Designing a minibinder against an archaeal DUF86 protein

The target is a DUF86 domain-containing protein from Archaea, or possibly one domain of it.

Target sequence: MAKPSIKERIDEKIEQIDKFMEELYSSIPQSLELEDYKKDFKLKAICEHYFEKIIEAVEDLAFLVMNHKEFKYPEYENEIFDILYKNKIISEILTKKLKNAKGMRNFIAHQYGKIDDVLVYHAIFEELEKDINEFLDNIKEVMR

The site is mostly helical. It offers the nonpolar or aromatic side chains of Phe107, Val118, Leu119, Tyr121 and His122, along with acids such as Asp116 and Glu126 and the lysines Lys96 and Lys97.

The binder has 64 residues and starts as: QRRFRRRNMSPEQLRELLMEVIEALEKILAELKKKKKGDDPDIDEQIEIVEDMIEMVRKELAEV

Predicted structure:
Amino acid sequence: MAKPSIKERIDEKIEQIDKFMEELYSSIPQSLELEDYKKDFKLKAICEHYFEKIIEAVEDLAFLVMNHKEFKYPEYENEIFDILYKNKIISEILTKKLKNAKGMRNFIAHQYGKIDDVLVYHAIFEELEKDINEFLDNIKEVMR
Amino acid sequence: QRRFRRRNMSPEQLRELLMEVIEALEKILAELKKKKKGDDPDIDEQIEIVEDMIEMVRKELAEV
């Protein structure tokens, strides 16, 4: 069985992220008040689940791109987005937003059931779609 | 091109949301500082991340 190349793995990861984004946003209302979000147990579970899956896949993609481009391996895992920034793949602002999203994913995983709903709500309804689509566009551009 | 989905919030509603986000982040920050015992690089990193989150949201709030 032939193993996929790094470039093929990059393409597959982009498709996976696109699929997760489509599944998430087709499963939730386009707009919703915070108080209605707080009351909807099923919606909260969907948003938390997909937030974690999407951010994990974004980190995987960043790692694949770093390996494909043969950038210097970071000393710490939290530096992966800084590596992409230093190599002019993503902006400084997007770097900070992705590092913050990774931090929040870690908080969700570590403090399950005690994360304030407003944090996930703000991420899902205000930031994530724009930030992830921008990231994917940047990766596609450098992979031409 | 992918479409961004945007909320139709009044400036007042957005301001209230961002203030709640900051309050939630400050609770996390307080818990992290309380858990810190001496030199703990992992907790120090988490504190820095939360402080950066608060800074970014405060900048967004100031522009509303």

An opening loop and two helices meet the target, and every mutation is made in the binder. All structures and outcomes here are computed, and none has been measured.

Problem. What happens when Phe4 to Tyr, in the opening loop, is combined with Glu20 to Trp, in the first helix?

Solution. Predicted affinity is far lower, and the binder can no longer be placed reliably. Phe4 lies against the target's Glu129, while Glu20 forms a salt bridge with the target's Lys38, despite the like charge of Glu35 nearby. Tryptophan cannot make that bridge and needs much more room, which may explain the loss, though the tyrosine could contribute. The starting design stays.

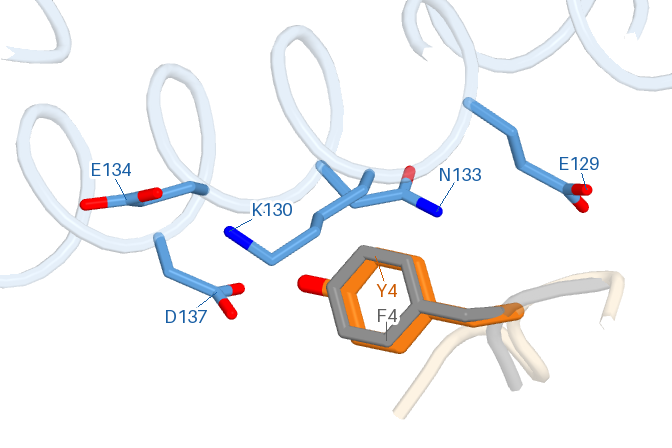
Phe4 to Tyr near the target's Glu129, Lys130 and Asn133, with the old side chain gray, the new one orange and target residues blue. Dashes in these pictures mark polar contacts in a single prediction; the discussion ignores those that don't recur across predictions.

Problem. How does the starting design respond to Arg7 to Val, in the loop, with Ala24 to Leu, in the first helix?

Solution. It underperforms badly in silico, with no dependable binding arrangement. Arg7 touches the target's Phe125 and pairs with its Glu126, and valine gives up both the reach and the charge. Ala24 sits against the target's Asp116 and Leu119, where leucine may be too large. Either could be responsible, and neither is kept.

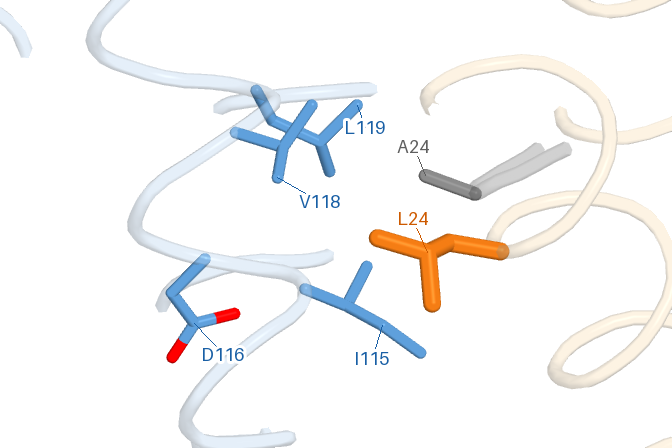
Ala24 to Leu beside the target's Ile115, Asp116, Val118 and Leu119.

Problem. What follows from Val21 to Glu and Glu31 to Ala, both in the first helix?

Solution. The pair comes out behind the starting design in the prediction, and its position on the target becomes uncertain. Val21 rests on the target's His122, whereas Glu31 has no lasting contact. Putting a charge into a nonpolar contact is the likelier cause, since glutamate is costly to strip of water. Both are dropped.

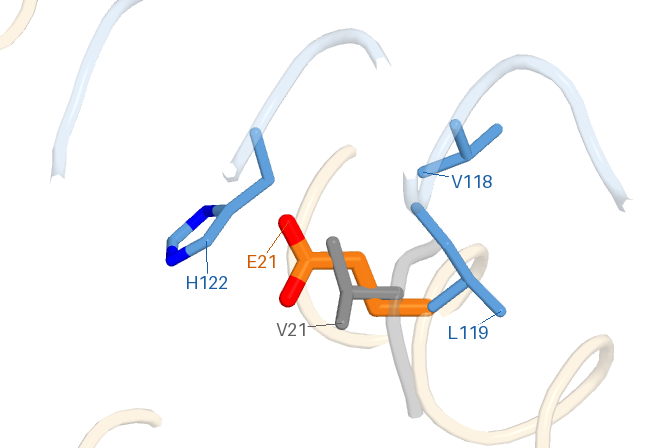
Val21 to Glu facing the target's Val118, Leu119 and His122.

Problem. Suppose Arg5 to Pro in the loop accompanies Leu14 to Arg in the first helix. Which way does the prediction move?

Solution. Predicted affinity is higher. Arg5 lies along the target's Tyr25 and Glu129, while proline only grazes its Gln30 and Phe125. Leu14 has no steady partner, but arginine there forms a salt bridge with the target's Glu126, as the binder's Arg7 loses its own. Anchoring that acid from a helix may be steadier than doing so from a loop, although this step cannot divide the credit. Both mutations enter the best design so far.

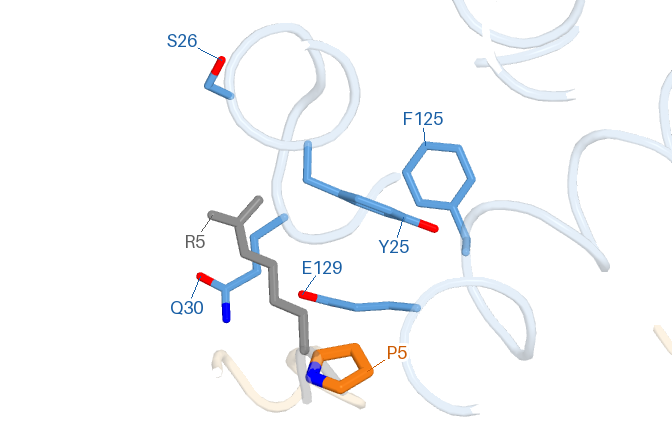
Arg5 to Pro near the target's Tyr25, Gln30, Phe125 and Glu129.

Problem. What do Ala24 to His, in the first helix, and Gln46 to Val, in the second, do together?

Solution. They are predicted to weaken binding. Histidine hydrogen-bonds to the target's Asp116 and touches Val118, but loses alanine's contact with Leu119. Valine meets the target's Phe107 and Tyr112, where glutamine only brushes Phe107. The binder shifts, and its Met53 leaves the target's Gly103. The new contacts may come at the cost of the overall fit, and the pair is set aside.

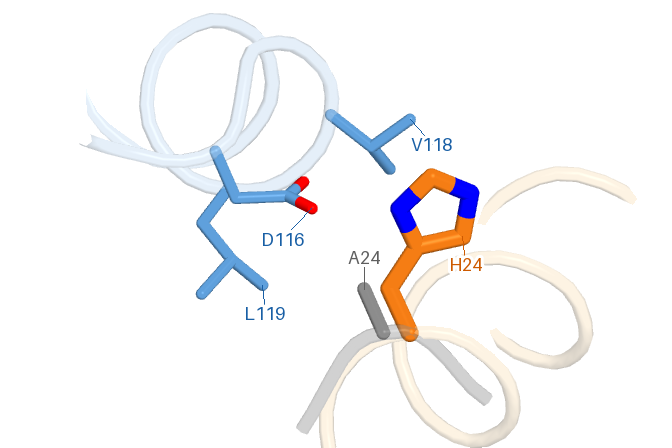
Ala24 to His beside the target's Asp116, Val118 and Leu119.

Problem. How does Ala24 to Leu fare alongside Leu32 to Phe, further along the same helix?

Solution. The combination is predicted to be severely damaging and is discarded. No trustworthy complex emerges to replace the contacts of Ala24 with the target's Asp116 and Leu119, or of Leu32 with its Phe107. Each enlargement of position 24 has accompanied a loss, which suggests a tight space, but each has come with a second mutation.

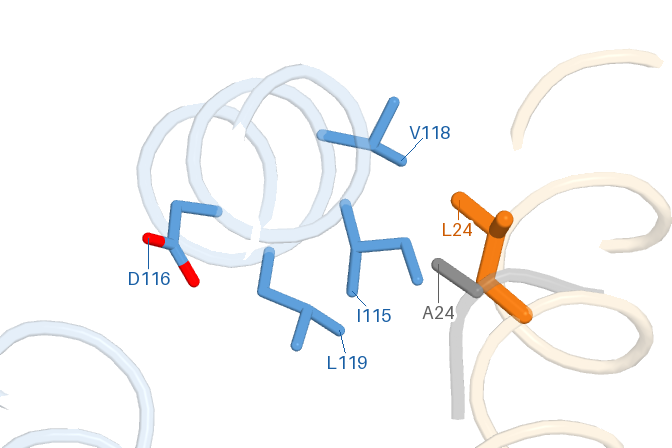
Ala24 to Leu among the target's Ile115, Asp116, Val118 and Leu119.

Problem. What is the effect of Leu18 to Gln with Lys35 to Gly, both in the first helix?

Solution. This version underperforms the best design so far in silico. Leu18 has a faint contact with the target's His122 that glutamine lacks, and position 35 has no steady partner either way. Elsewhere, the binder's Glu60 gains a salt bridge to the target's Lys97, while its Leu32 leaves Phe107. These mixed changes give no clear explanation, though glycine may loosen the helix. Neither mutation stays.

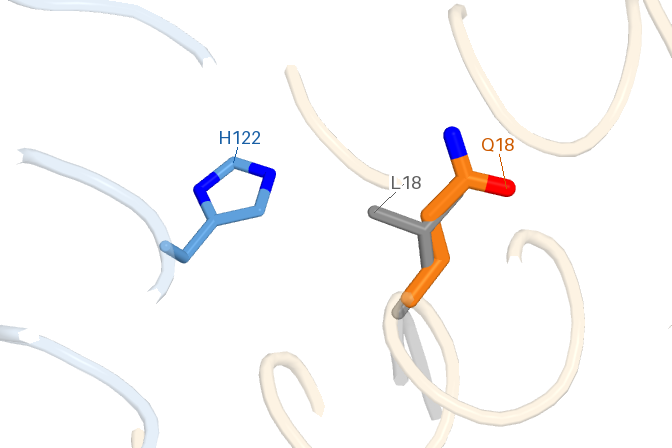
Leu18 to Gln near the target's His122.

Problem. What about Arg6 to Gln in the loop, with Met53 to Glu in the second helix?

Solution. Predicted affinity is much lower, and the model finds no convincing placement. Arg6 merely skims the target's Gln30, but Met53 nestles against its Asn100, Gly103 and Met104. A flexible nonpolar chain suits that surface, which offers no positive charge to balance a glutamate, so position 53 is the stronger suspect. The pair is rejected.

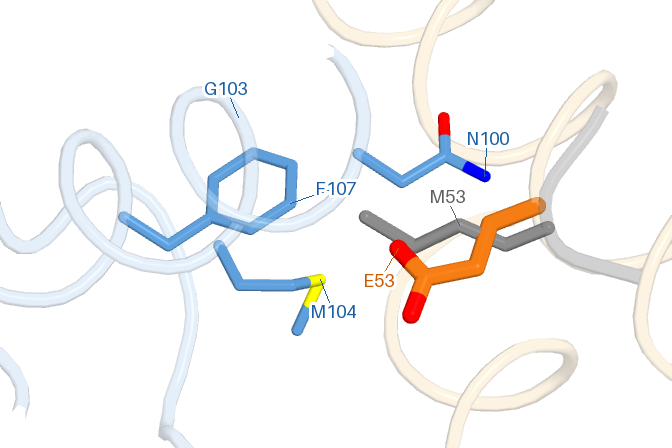
Met53 to Glu against the target's Asn100, Gly103, Met104 and Phe107.

Problem. What does Leu17 to Tyr, in the first helix, do by itself?

Solution. It comes out far ahead in the prediction. Leucine touches the target's Tyr121 and Glu126. With the binder settling into a shifted position, tyrosine reaches the target's Leu34, Val118, Tyr121 and His122, and hydrogen-bonds to His122. A broad ring with a polar tip seems well matched to this partly nonpolar, partly polar patch. The gain belongs to this one mutation, which joins the best design so far.

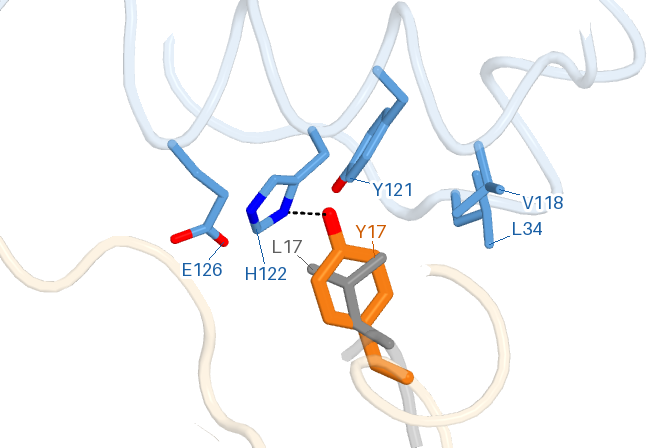
Leu17 to Tyr among the target's Leu34, Val118, Tyr121, His122 and Glu126.

Problem. How does Ile28 to Phe, also in the first helix, compare?

Solution. It is predicted to be tolerated, with essentially no change. Isoleucine touches the target's Phe107, and phenylalanine keeps that contact while adding Gln111 and Ile115. The binder's Ile49 also reaches Phe107, but its Leu32 moves off it, so gains and losses may cancel. Isoleucine is retained.

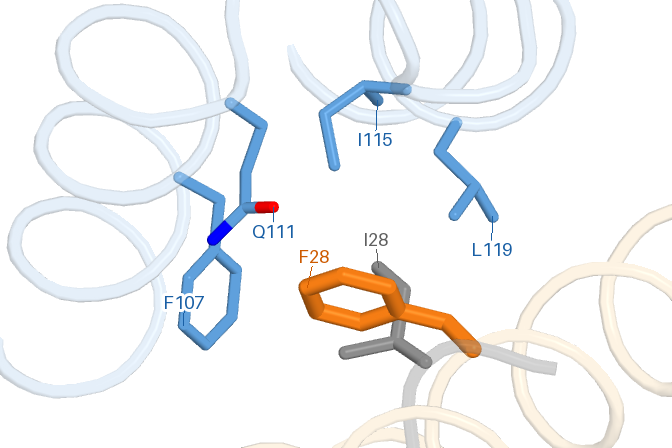
Ile28 to Phe beside the target's Phe107, Gln111, Ile115 and Leu119.

Problem. What results from Arg14 to Lys in the first helix?

Solution. The lysine version comes out behind in the prediction. Arginine forms a salt bridge with the target's Glu126, while lysine holds no steady contact despite carrying the same charge. Arginine's longer reach and its ability to offer a carboxylate two hydrogen bonds probably matter here. Arg14 stays.

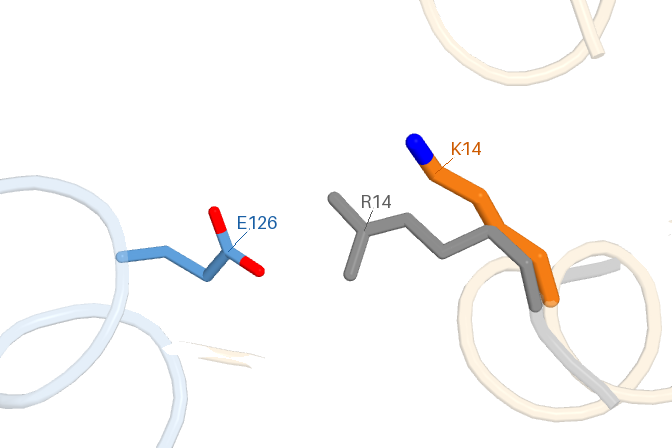
Arg14 to Lys near the target's Glu126.

Problem. In the second helix, what comes of Asp52 to Ser with Met56 to Phe?

Solution. The pair is predicted to strengthen binding. Aspartate only skirts the target's Lys96 and Asn100, whereas serine hydrogen-bonds to Asn100. Methionine touches the target's Lys97, and phenylalanine spreads across Ile93, Lys96 and Lys97. Lysines have long hydrocarbon stems that can support a ring, so both changes make chemical sense, though neither is tested alone. The binder's Leu32 loses its hold on Phe107, but both mutations are carried into the best design so far.

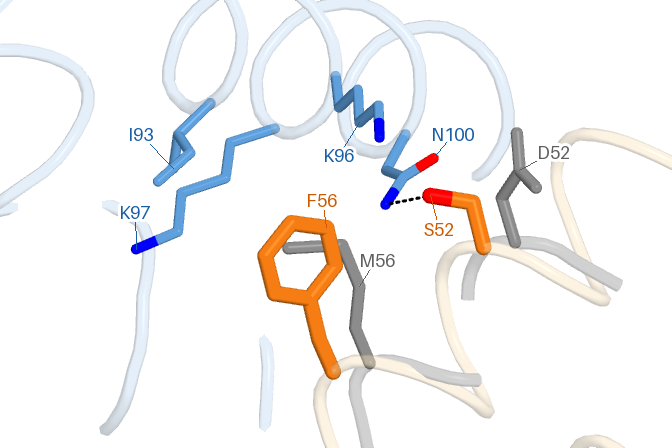
Asp52 to Ser and Met56 to Phe beside the target's Ile93, Lys96, Lys97 and Asn100.

Problem. Where do Gln46 to Met and Glu60 to Gln, in the same helix, leave the design?

Solution. Predicted affinity is lower. Methionine extends glutamine's contact with the target's Phe107 to Gly103 and Tyr112. At position 60, a like charge near the target's Glu126 gives way to a hydrogen bond with His122. Both look attractive locally and do not explain the loss, though the binder's Tyr17 parts from the target's Val118, which may matter more. Neither is adopted.

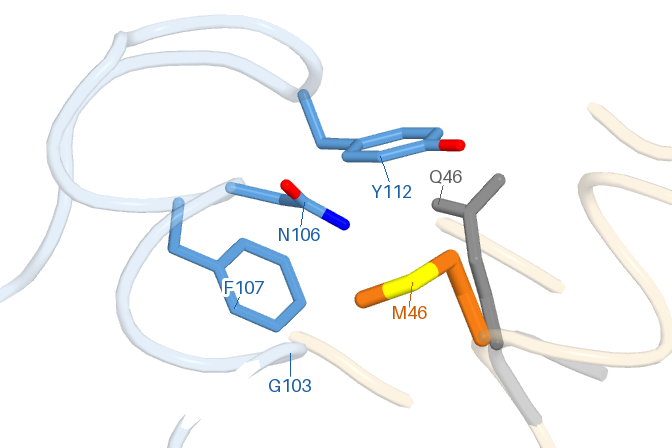
Gln46 to Met near the target's Gly103, Asn106, Phe107 and Tyr112.

Problem. What happens with Lys27 to Glu in the first helix and Ile49 to Thr in the second?

Solution. Together they underperform in silico and are left behind. Lys27 has no regular partner, while glutamate touches the target's Ile115. Ile49 lies against the target's Gly103, and threonine adds Asn100 and Phe107. However, the binder's Tyr17 and Glu20 lose the target's Val118, which Val21 and Ala24 now meet. That rearrangement may be unfavorable, as may bringing polar groups against nonpolar surface.

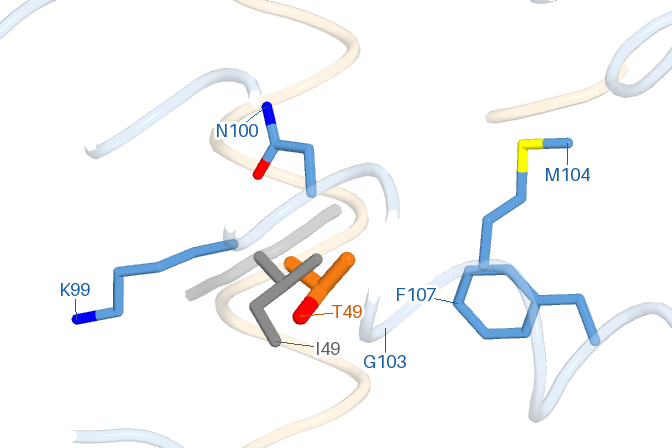
Ile49 to Thr facing the target's Asn100, Gly103 and Phe107.

Problem. And Glu31 to Ile alone, in the first helix?

Solution. It is predicted to weaken binding. Glutamate has no steady contact, and isoleucine gains one with the target's Tyr112. Yet the binder's Tyr17 and Glu20 again separate from the target's Val118. One reading is that a new contact at this end of the helix disturbs a more valuable fit further back. Glu31 remains.

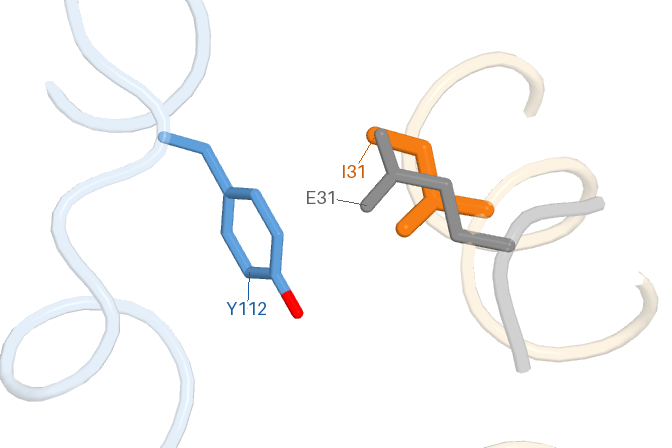
Glu31 to Ile near the target's Tyr112.

Problem. What is the outcome of Tyr17 to Glu with Leu32 to Pro, both in the first helix?

Solution. The design falls far behind in the prediction. Tyrosine touches the target's Leu34, Val118, Tyr121, His122 and Glu126, while glutamate keeps only Leu34 and loses the hydrogen bond to His122. Proline gives up leucine's light touch on the target's Phe107 and may distort the helix. Losing the ring probably matters greatly, but the two effects cannot be separated. Neither is kept.

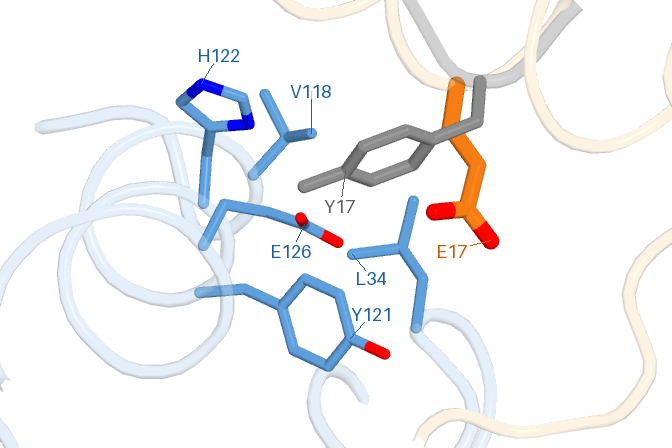
Tyr17 to Glu among the target's Leu34, Val118, Tyr121, His122 and Glu126.

The best design overall carries Arg5 to Pro, Leu14 to Arg, Leu17 to Tyr, Asp52 to Ser and Met56 to Phe. It far outperforms the start in silico, and its interface is predicted with confidence.

Final sequence: QRRFPRRNMSPEQRREYLMEVIEALEKILAELKKKKKGDDPDIDEQIEIVESMIEFVRKELAEV

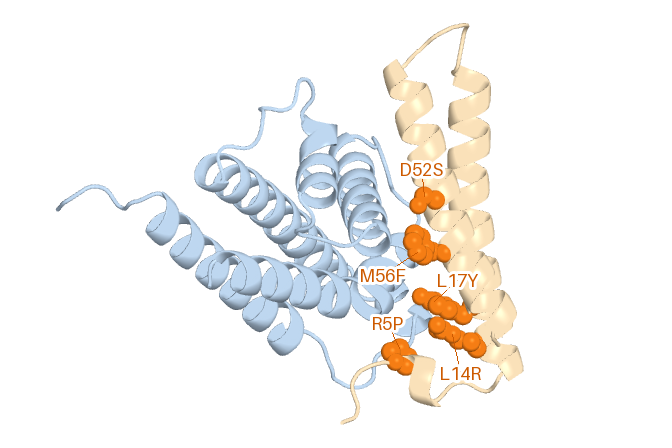
The final complex, with the target pale blue, the binder pale orange and the side chains that differ from the start as orange spheres.

What does this target want from a binder? The predictions most clearly favor tyrosine at binder position 17, covering the target's patch around Val118, Tyr121 and His122, and arginine rather than lysine at 14, reaching the target's Glu126. As a pair, they favor serine at 52, bonded to the target's Asn100, and phenylalanine at 56, across its Ile93, Lys96 and Lys97.

With less certainty, they favor keeping the binder's Glu20 by the target's Lys38, a small residue at 24, and nonpolar side chains at 21, 28 and 53 against the target's His122, Phe107 and Met104 respectively. They argue against acids at binder positions 17, 21 and 53, helix-breaking residues in the first helix, and extra contacts that come with pulling the binder's Tyr17 away from the target's Val118.